Scientist: The target is an SH3b domain-containing protein from Streptomyces.

Target sequence: MGKLHRLFGVAAASAVMVGTMGAAPAVAVPEGPVTVQGMCPGDPLDLRARALNETVAIKETYYSSSATLKSVPRGTTMAIYGLHTNKYDNLWIKVQYSDRTNDWCGWVYDGWIETYY

Starting minibinder: MKEISPIKEKDGYLMLQVKHNDNIYLGYVDINTGELYIRQAYGKNEADAFSLDELIEFLKKNFKNPEERRLILLAFLDLWREKRKLKKKKKKKQ

Predicted complex (target, then binder):
């Protein structure tokens, strides 16, 4: 049952992307200020997300190149607040992860999670 | 009958049925455009297209029952994921 999706042949593409990551500001998401730490605005949906991979990154935006706000292990549940298909037609899920003391509101790629009821 | 039916492909759409109590809905995604549709299965209701990005707001506006909204949301996520699988299969065959 291993997750082989993380074995993409993107290692060469990653080297190309290194040159651009050091320059760009992290404000690509236009919907207004969503803090890197804090609750998602609005009400959650009545569905939850569960992390499927050994480590799942909750990202600042709906692009994998964006900063990681928090990483969570397999099995972690998160509240779902939104859906977005990015410019590559990839589905991203807006989630809130909470532990004992903190909340994070960010984006996870649909392929890294399952949705459940 | 199960609440969310298996997906089938017909005439350029992927489609499924959603049942909640006495309400039966048909959901569709256009394989090429990604446009979504939902209508009652046995009525003459017409439905305008909406996008996946609009799905949550569409459901809040048109479906008051939260359990019904949850089922329809799950169904459209299933449709979208299946559309993505088909696009990957087409790219591999070409």
């Amino acid at each position: 049952m291993g997750k082989l999706h993380r074995l993409f042949g993107v290692a060469a593409a990653s080297a190309v992307m290194v040159g651009t990551m050091g320059a760009a500001p992290a404000v690509a998401v236009p919907e207004g200020p969503v803090t890197v730490q804090g609750m998602c605005p609005g009400d959650p949906l009545d569905l939850r997300a569960r992390a499927l991979n050994e480590t799942v990154a909750i990202k600042e935006t709906y692009y994998s190149s964006s900063a990681t706000l928090k990483s969570v292990p397999r099995g972690t549940t998160m509240a779902i607040y939104g859906l977005h298909t990015n410019k590559y037609d990839n589905l991203w899920i807006k989630v809130q992860y909470s532990d004992r003391t903190n909340d994070w509101c960010g984006w996870v790629y649909d392929g890294w999670i399952e949705t459940y009821y | 009958m199960k609440e969310i039916s298996p997906i089938k492909e017909k005439d350029g759409y992927l489609m499924l049925q959603v049942k909640h109590n006495d309400n039966i809905y048909l959901g569709y995604v256009d394989i090429n455009t990604g446009e979504l549709y939902i209508r009652q299965a046995y009525g003459k209701n017409e439905a305008d297209a909406f996008s996946l990005d609009e799905l949550i707001e569409f459901l809040k506006k048109n479906f008051k029952n939260p359990e019904e909204r949850r089922l329809i949301l799950l169904a459209f996520l299933d449709l979208w994921r299946e559309k993505r699988k088909l696009k990957k299969k087409k790219k591999k065959k070409q």

All structures and binding effects here are computed, not measured.

The first round is E67P, in the binder's second helix, where the glutamate only grazes target Y117. Does it strengthen or weaken the predicted complex?

Colleague: It does neither, so the starting design remains the working design. Proline makes no lasting target contact, and binder R84 loses its salt bridge to target D89. The glutamate probably contributes little.

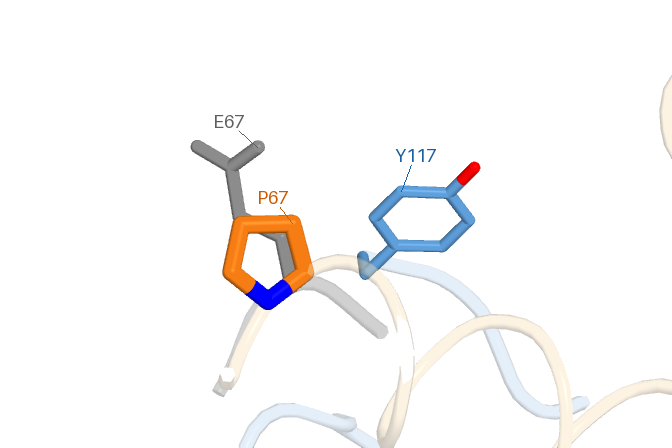
E67P beside target Y117, with the old side chain gray, the new one orange and target residues blue. Dashes in these pictures mark polar contacts in a single prediction; the text goes by what most predictions agree on, which may be fewer bonds.

Scientist: Binder R70, in the same helix, lies against target D46, L47 and Y117. I'm curious whether R70H holds the target more firmly.

Colleague: No, less firmly in the prediction. Histidine hydrogen-bonds to D46 and keeps Y117 but leaves L47, while binder L74 loses Y117. The shorter side chain probably cannot cover the whole patch.

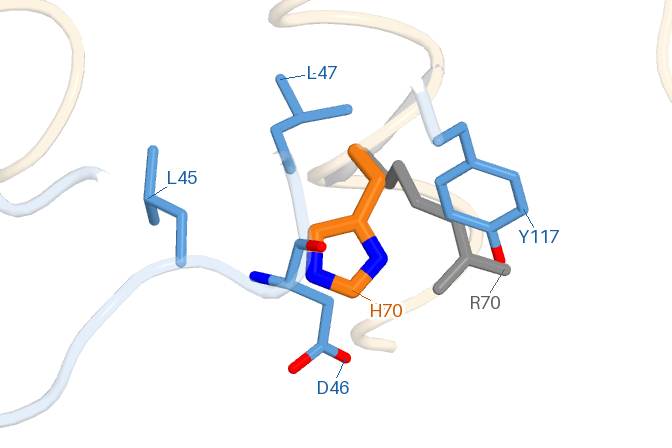
R70H with target L45, D46, L47 and Y117.

Scientist: In the binder's first helix, D53 rests on target H84 and hydrogen-bonds to it and to the T85 backbone. Should I prioritize D53W?

Colleague: No, deprioritize it, as predicted binding falls. The variant's placement is uncertain, so its contacts can't be read. Losing a small hydrogen-bond acceptor to a bulky ring is a plausible cause.

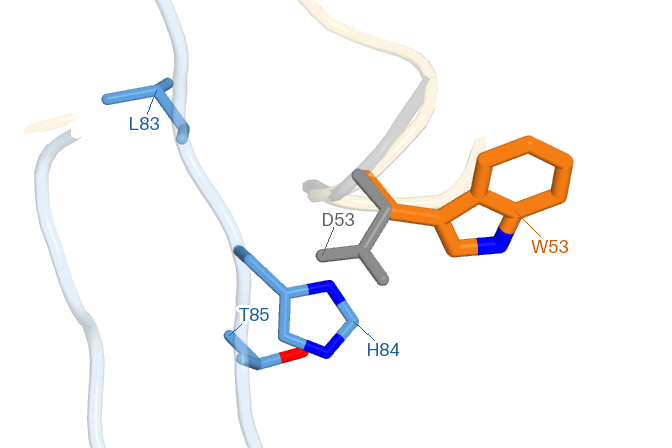
D53W laid onto the earlier design's pose, with target L83, H84 and T85.

Scientist: Next door, binder L52 sits against target L83, T85 and L91. True or false: with L52F, the binder no longer binds as well.

Colleague: False. It is predicted to bind far better, and L52F enters the working design. The binder repositions, with phenylalanine on L83 and L91 but off T85, and binder W80 now touches target D89. Binder D53 loses its bond to the T85 backbone, and R84 its salt bridge to D89. The broader ring may cover the two leucines better, though the contacts alone don't explain so large a gain.

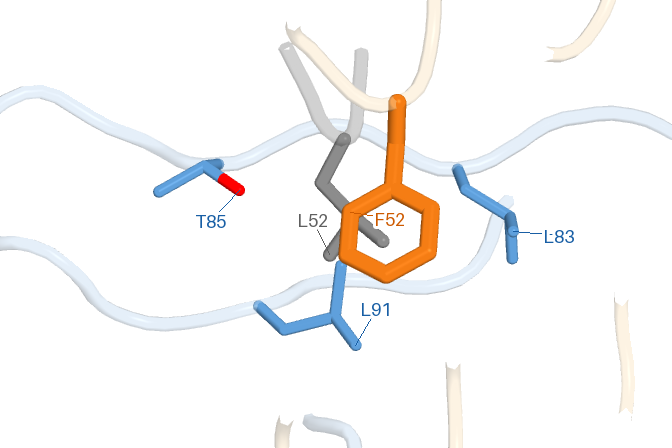
L52F with target L83, T85 and L91.

Scientist: Binder R84, in the second helix, now hydrogen-bonds to target N90 and Y109. Is the complex stronger or weaker with R84K?

Colleague: Stronger, by prediction, so R84K is carried forward. In an adjusted pose, lysine gives up Y109, keeps N90, and engages D89 through a salt bridge and a backbone hydrogen bond. Its compact charged tip may fit that spot better.

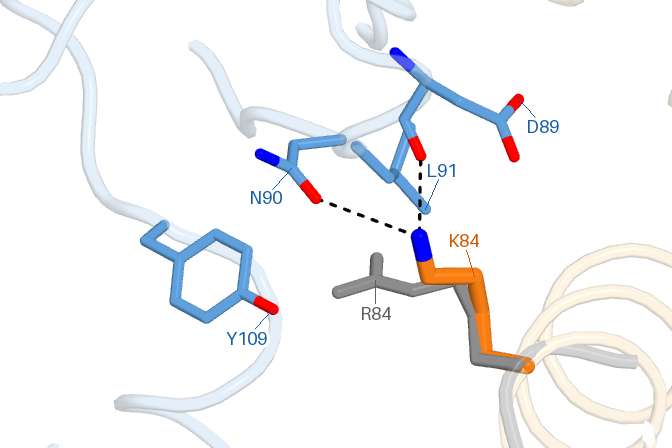
R84K with target D89, N90, L91 and Y109.

Scientist: Binder D53 still touches and hydrogen-bonds to target H84. Would D53Q give a firmer hold than the working design has?

Colleague: No, the modelled hold is looser. Glutamine loses H84 and only brushes target L83. Being polar is apparently not enough, and aspartate's short reach or negative charge may be what suits the histidine.

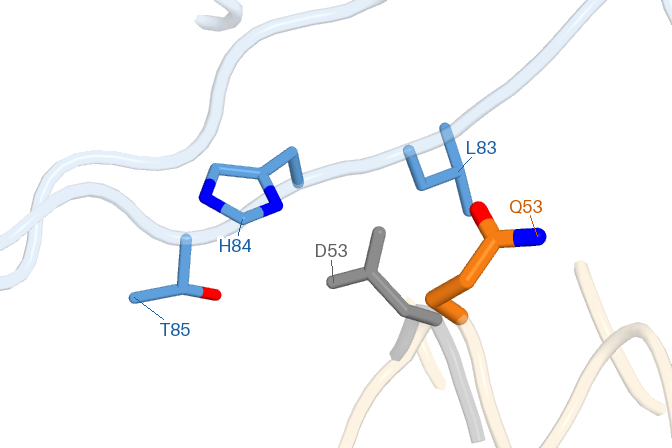
D53Q with target L83, H84 and T85.

Scientist: R70K keeps the positive charge where the binder's arginine spans target D46, L47 and Y117. Is it one to prioritize?

Colleague: No, expected binding drops. The pose changes, and lysine retains L47 and Y117 but not D46. Histidine and lysine each miss part of the patch, which suggests that arginine's length and broad tip matter together.

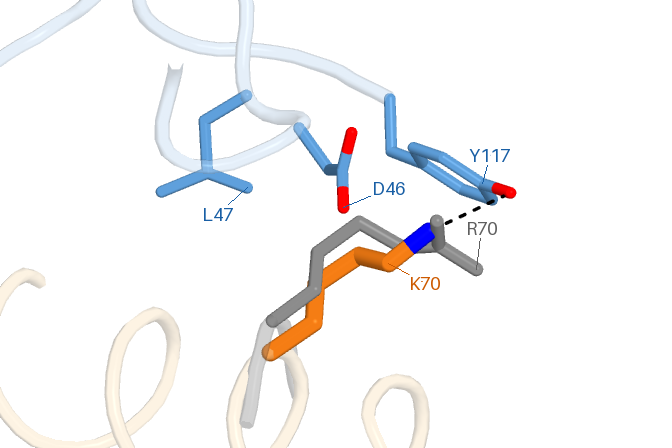
R70K with target D46, L47 and Y117.

Scientist: Binder I56, in the first helix, nestles against target L45, G82 and L83. True or false: I56Y binds less well than the working design.

Colleague: True, far less well in the prediction. Tyrosine keeps only L45. Binder L77 also comes off L83, and K84 loses its salt bridge to D89. The space beside the glycine is probably too tight for a large ring, so the disturbance spreads.

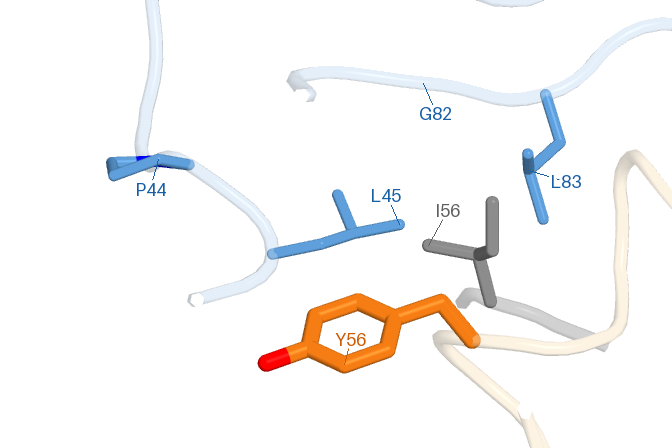
I56Y with target P44, L45, G82 and L83.

Scientist: In the second helix, binder R81 forms a salt bridge with target D110 and a hydrogen bond with T115. Does R81Q strengthen or weaken the complex?

Colleague: It weakens the computed complex. Glutamine hydrogen-bonds to D110, but the charge pairing and the T115 bond are gone. As the binder moves, its K84 abandons D89 for D110, and its L77 leaves L83. Arginine likely satisfies D110 and frees the lysine to stay with D89.

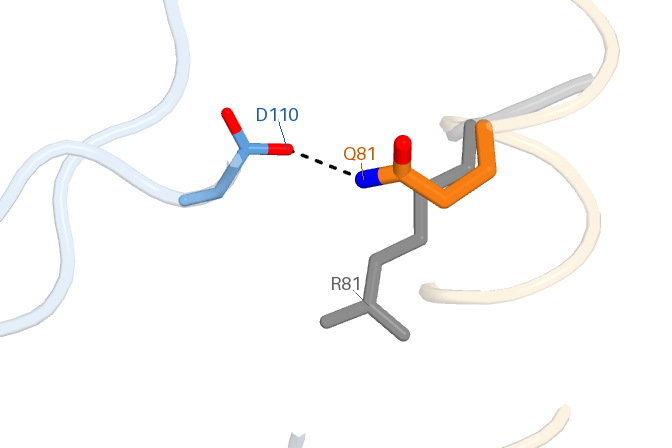
R81Q with target D110.

Scientist: Binder L74, also in that helix, leans on target L47 and Y117. I wonder whether L74A leaves the target more firmly bound.

Colleague: No, about as firmly in the model, so the leucine stays. Alanine keeps L47 and loses Y117, while binder L73 picks up target L83. That new contact may compensate, or the leucine's bulk may matter little.

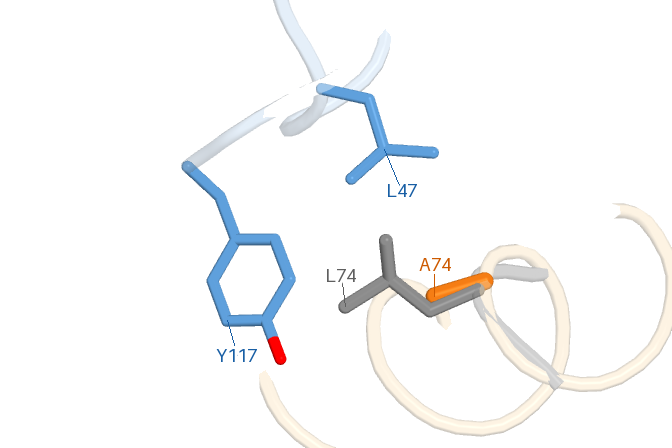
L74A with target L47 and Y117.

Scientist: Farther along, binder W80 covers target T85, D89 and L91. Should W80K be high on my list?

Colleague: No, predicted binding falls sharply. Lysine makes a salt bridge to D89 but leaves T85 and L91. In the altered pose, binder R69 pairs with target D46, while D53 loses its hydrogen bond to H84 and K84 its salt bridge to D89. New charge pairs evidently don't replace the ring's broad packing surface.

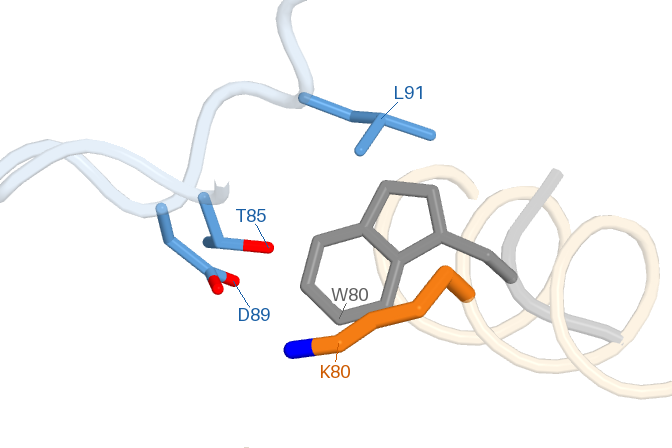
W80K with target T85, D89 and L91.

Scientist: One helical turn away, binder K83 forms a salt bridge with target D89. True or false: K83R costs the binder some of its affinity.

Colleague: False. Predicted affinity rises, and K83R joins the working design. Arginine keeps the salt bridge, the binder settles differently, and its E46 comes against target L7. Arginine may grip the carboxylate better, or the gain may come from the new pose. The neighboring position 84 prefers lysine, so these residues aren't interchangeable.

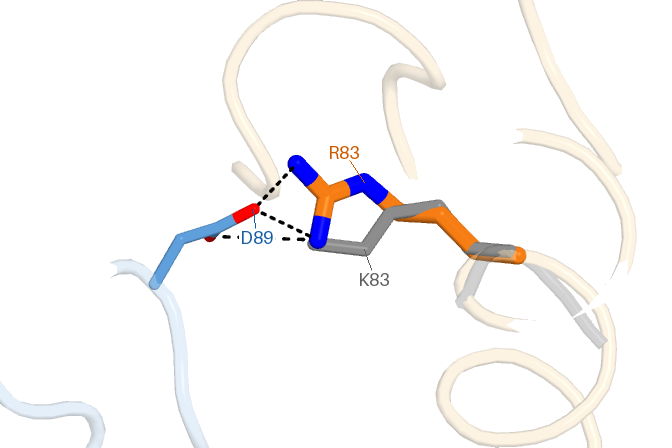
K83R with target D89.

Scientist: Binder L77, in the second helix, touches target L83 and T115. Which way does L77I move the strength of the complex?

Colleague: Neither way appreciably, in the prediction, so it isn't kept. Isoleucine holds the same partners. With a change of pose, binder R81 gains a hydrogen bond to the target's I113 backbone, and binder E46 leaves L7. Either nonpolar shape seems to fit.

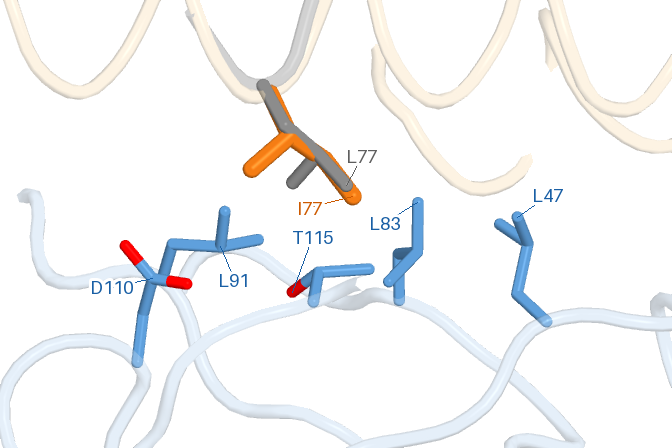
L77I with target L47, L83, L91, D110 and T115.

Scientist: Back at binder D53, with its packing and hydrogen bond to target H84, is the target held more firmly with D53I?

Colleague: No, less firmly, as modelled. Isoleucine touches H84 but its side chain cannot hydrogen-bond. The binder moves, its E46 losing target L7 and its I56 losing G82. With tryptophan and glutamine also scoring below aspartate, the likely need is a short, charged partner for H84.

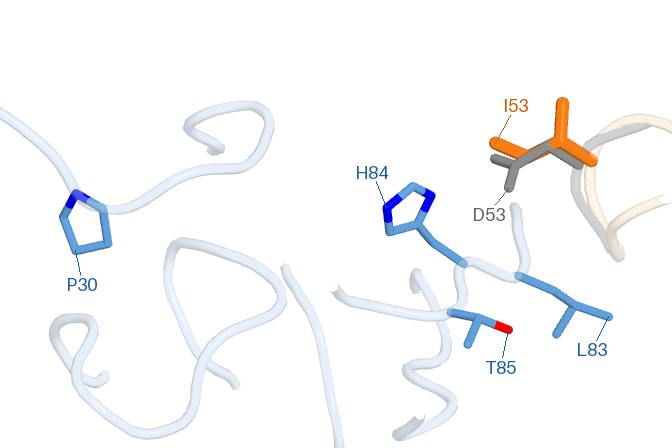
D53I with target P30, L83, H84 and T85.

Scientist: Binder D48, on a strand, touches target K3 and hydrogen-bonds to H5. Does D48E deserve priority?

Colleague: There's no particular reason, since predicted binding is about unchanged, and the aspartate stays. The longer glutamate loses K3 and only skims H5, so those side-chain contacts probably add little.

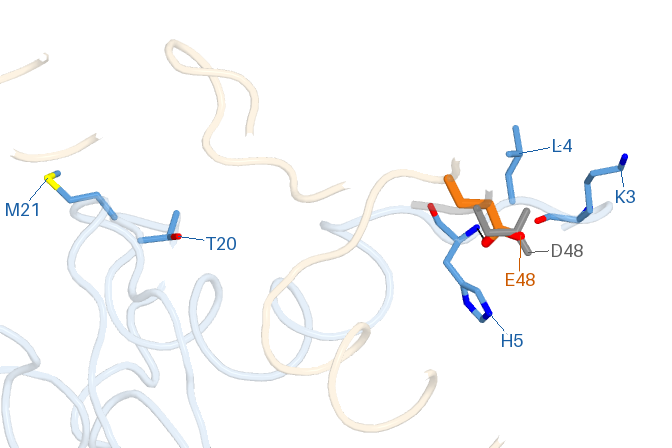
D48E with target K3, L4, H5, T20 and M21.

Scientist: Binder K44 sits in a loop with no consistent target contact. True or false: with K44E, the binder no longer binds as well.

Colleague: False. It is expected to bind about as well, and the working design stands. Glutamate finds no stable partner either, although the pose moves and binder E46 loses target L7. Charge probably matters little this far from the target.

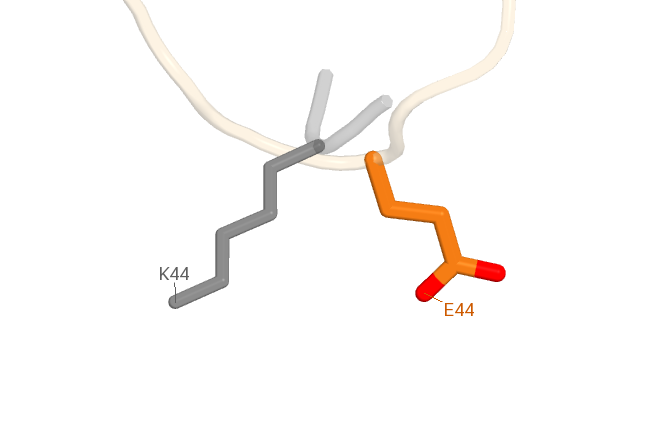
K44E, with no target residue close enough to be drawn.

Scientist: Which design comes out best overall?

Colleague: The one carrying L52F, R84K and K83R. It is predicted to bind far better than the starting design, with a confidently modelled interface.

Final sequence: MKEISPIKEKDGYLMLQVKHNDNIYLGYVDINTGELYIRQAYGKNEADAFSFDELIEFLKKNFKNPEERRLILLAFLDLWRERKKLKKKKKKKQ

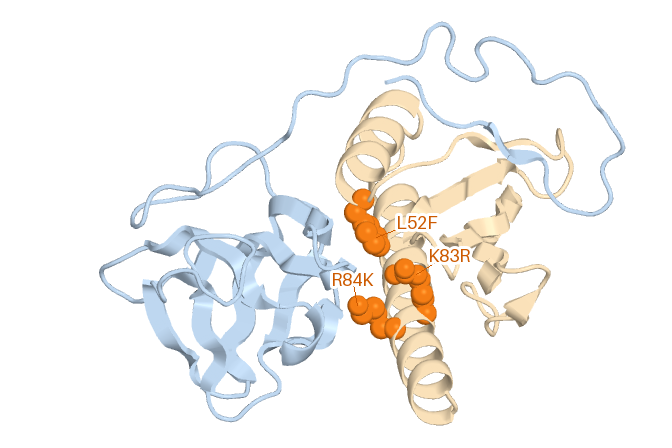
The final complex, with the target pale blue, the binder pale orange and side chains that differ from the start as orange spheres.

Scientist: So what does this target want from a binder?

Colleague: The predictions favor nonpolar packing from both helices, bordered by well-placed charges. On the binder, that means phenylalanine at 52 over target L83 and L91, tryptophan at 80 over T85 and L91, and compact isoleucine at 56 against L45, G82 and L83. Leucine or isoleucine serves at 77.

Around that core, they favor the binder's D53 at target H84, R70 across D46, L47 and Y117, R81 at D110 and T115, and R83 and K84 at D89. Binder residues 45 to 49 also run along target L4 to F8 with backbone hydrogen bonds, though these rounds don't establish how much that pairing contributes.

Binder positions 44, 48, 67 and 74 tolerate the mutations tried. The predictions argue most strongly against a bulky ring at 56 or trading the ring at 80 for a charge, and also against replacing D53, shortening R70 or neutralizing R81.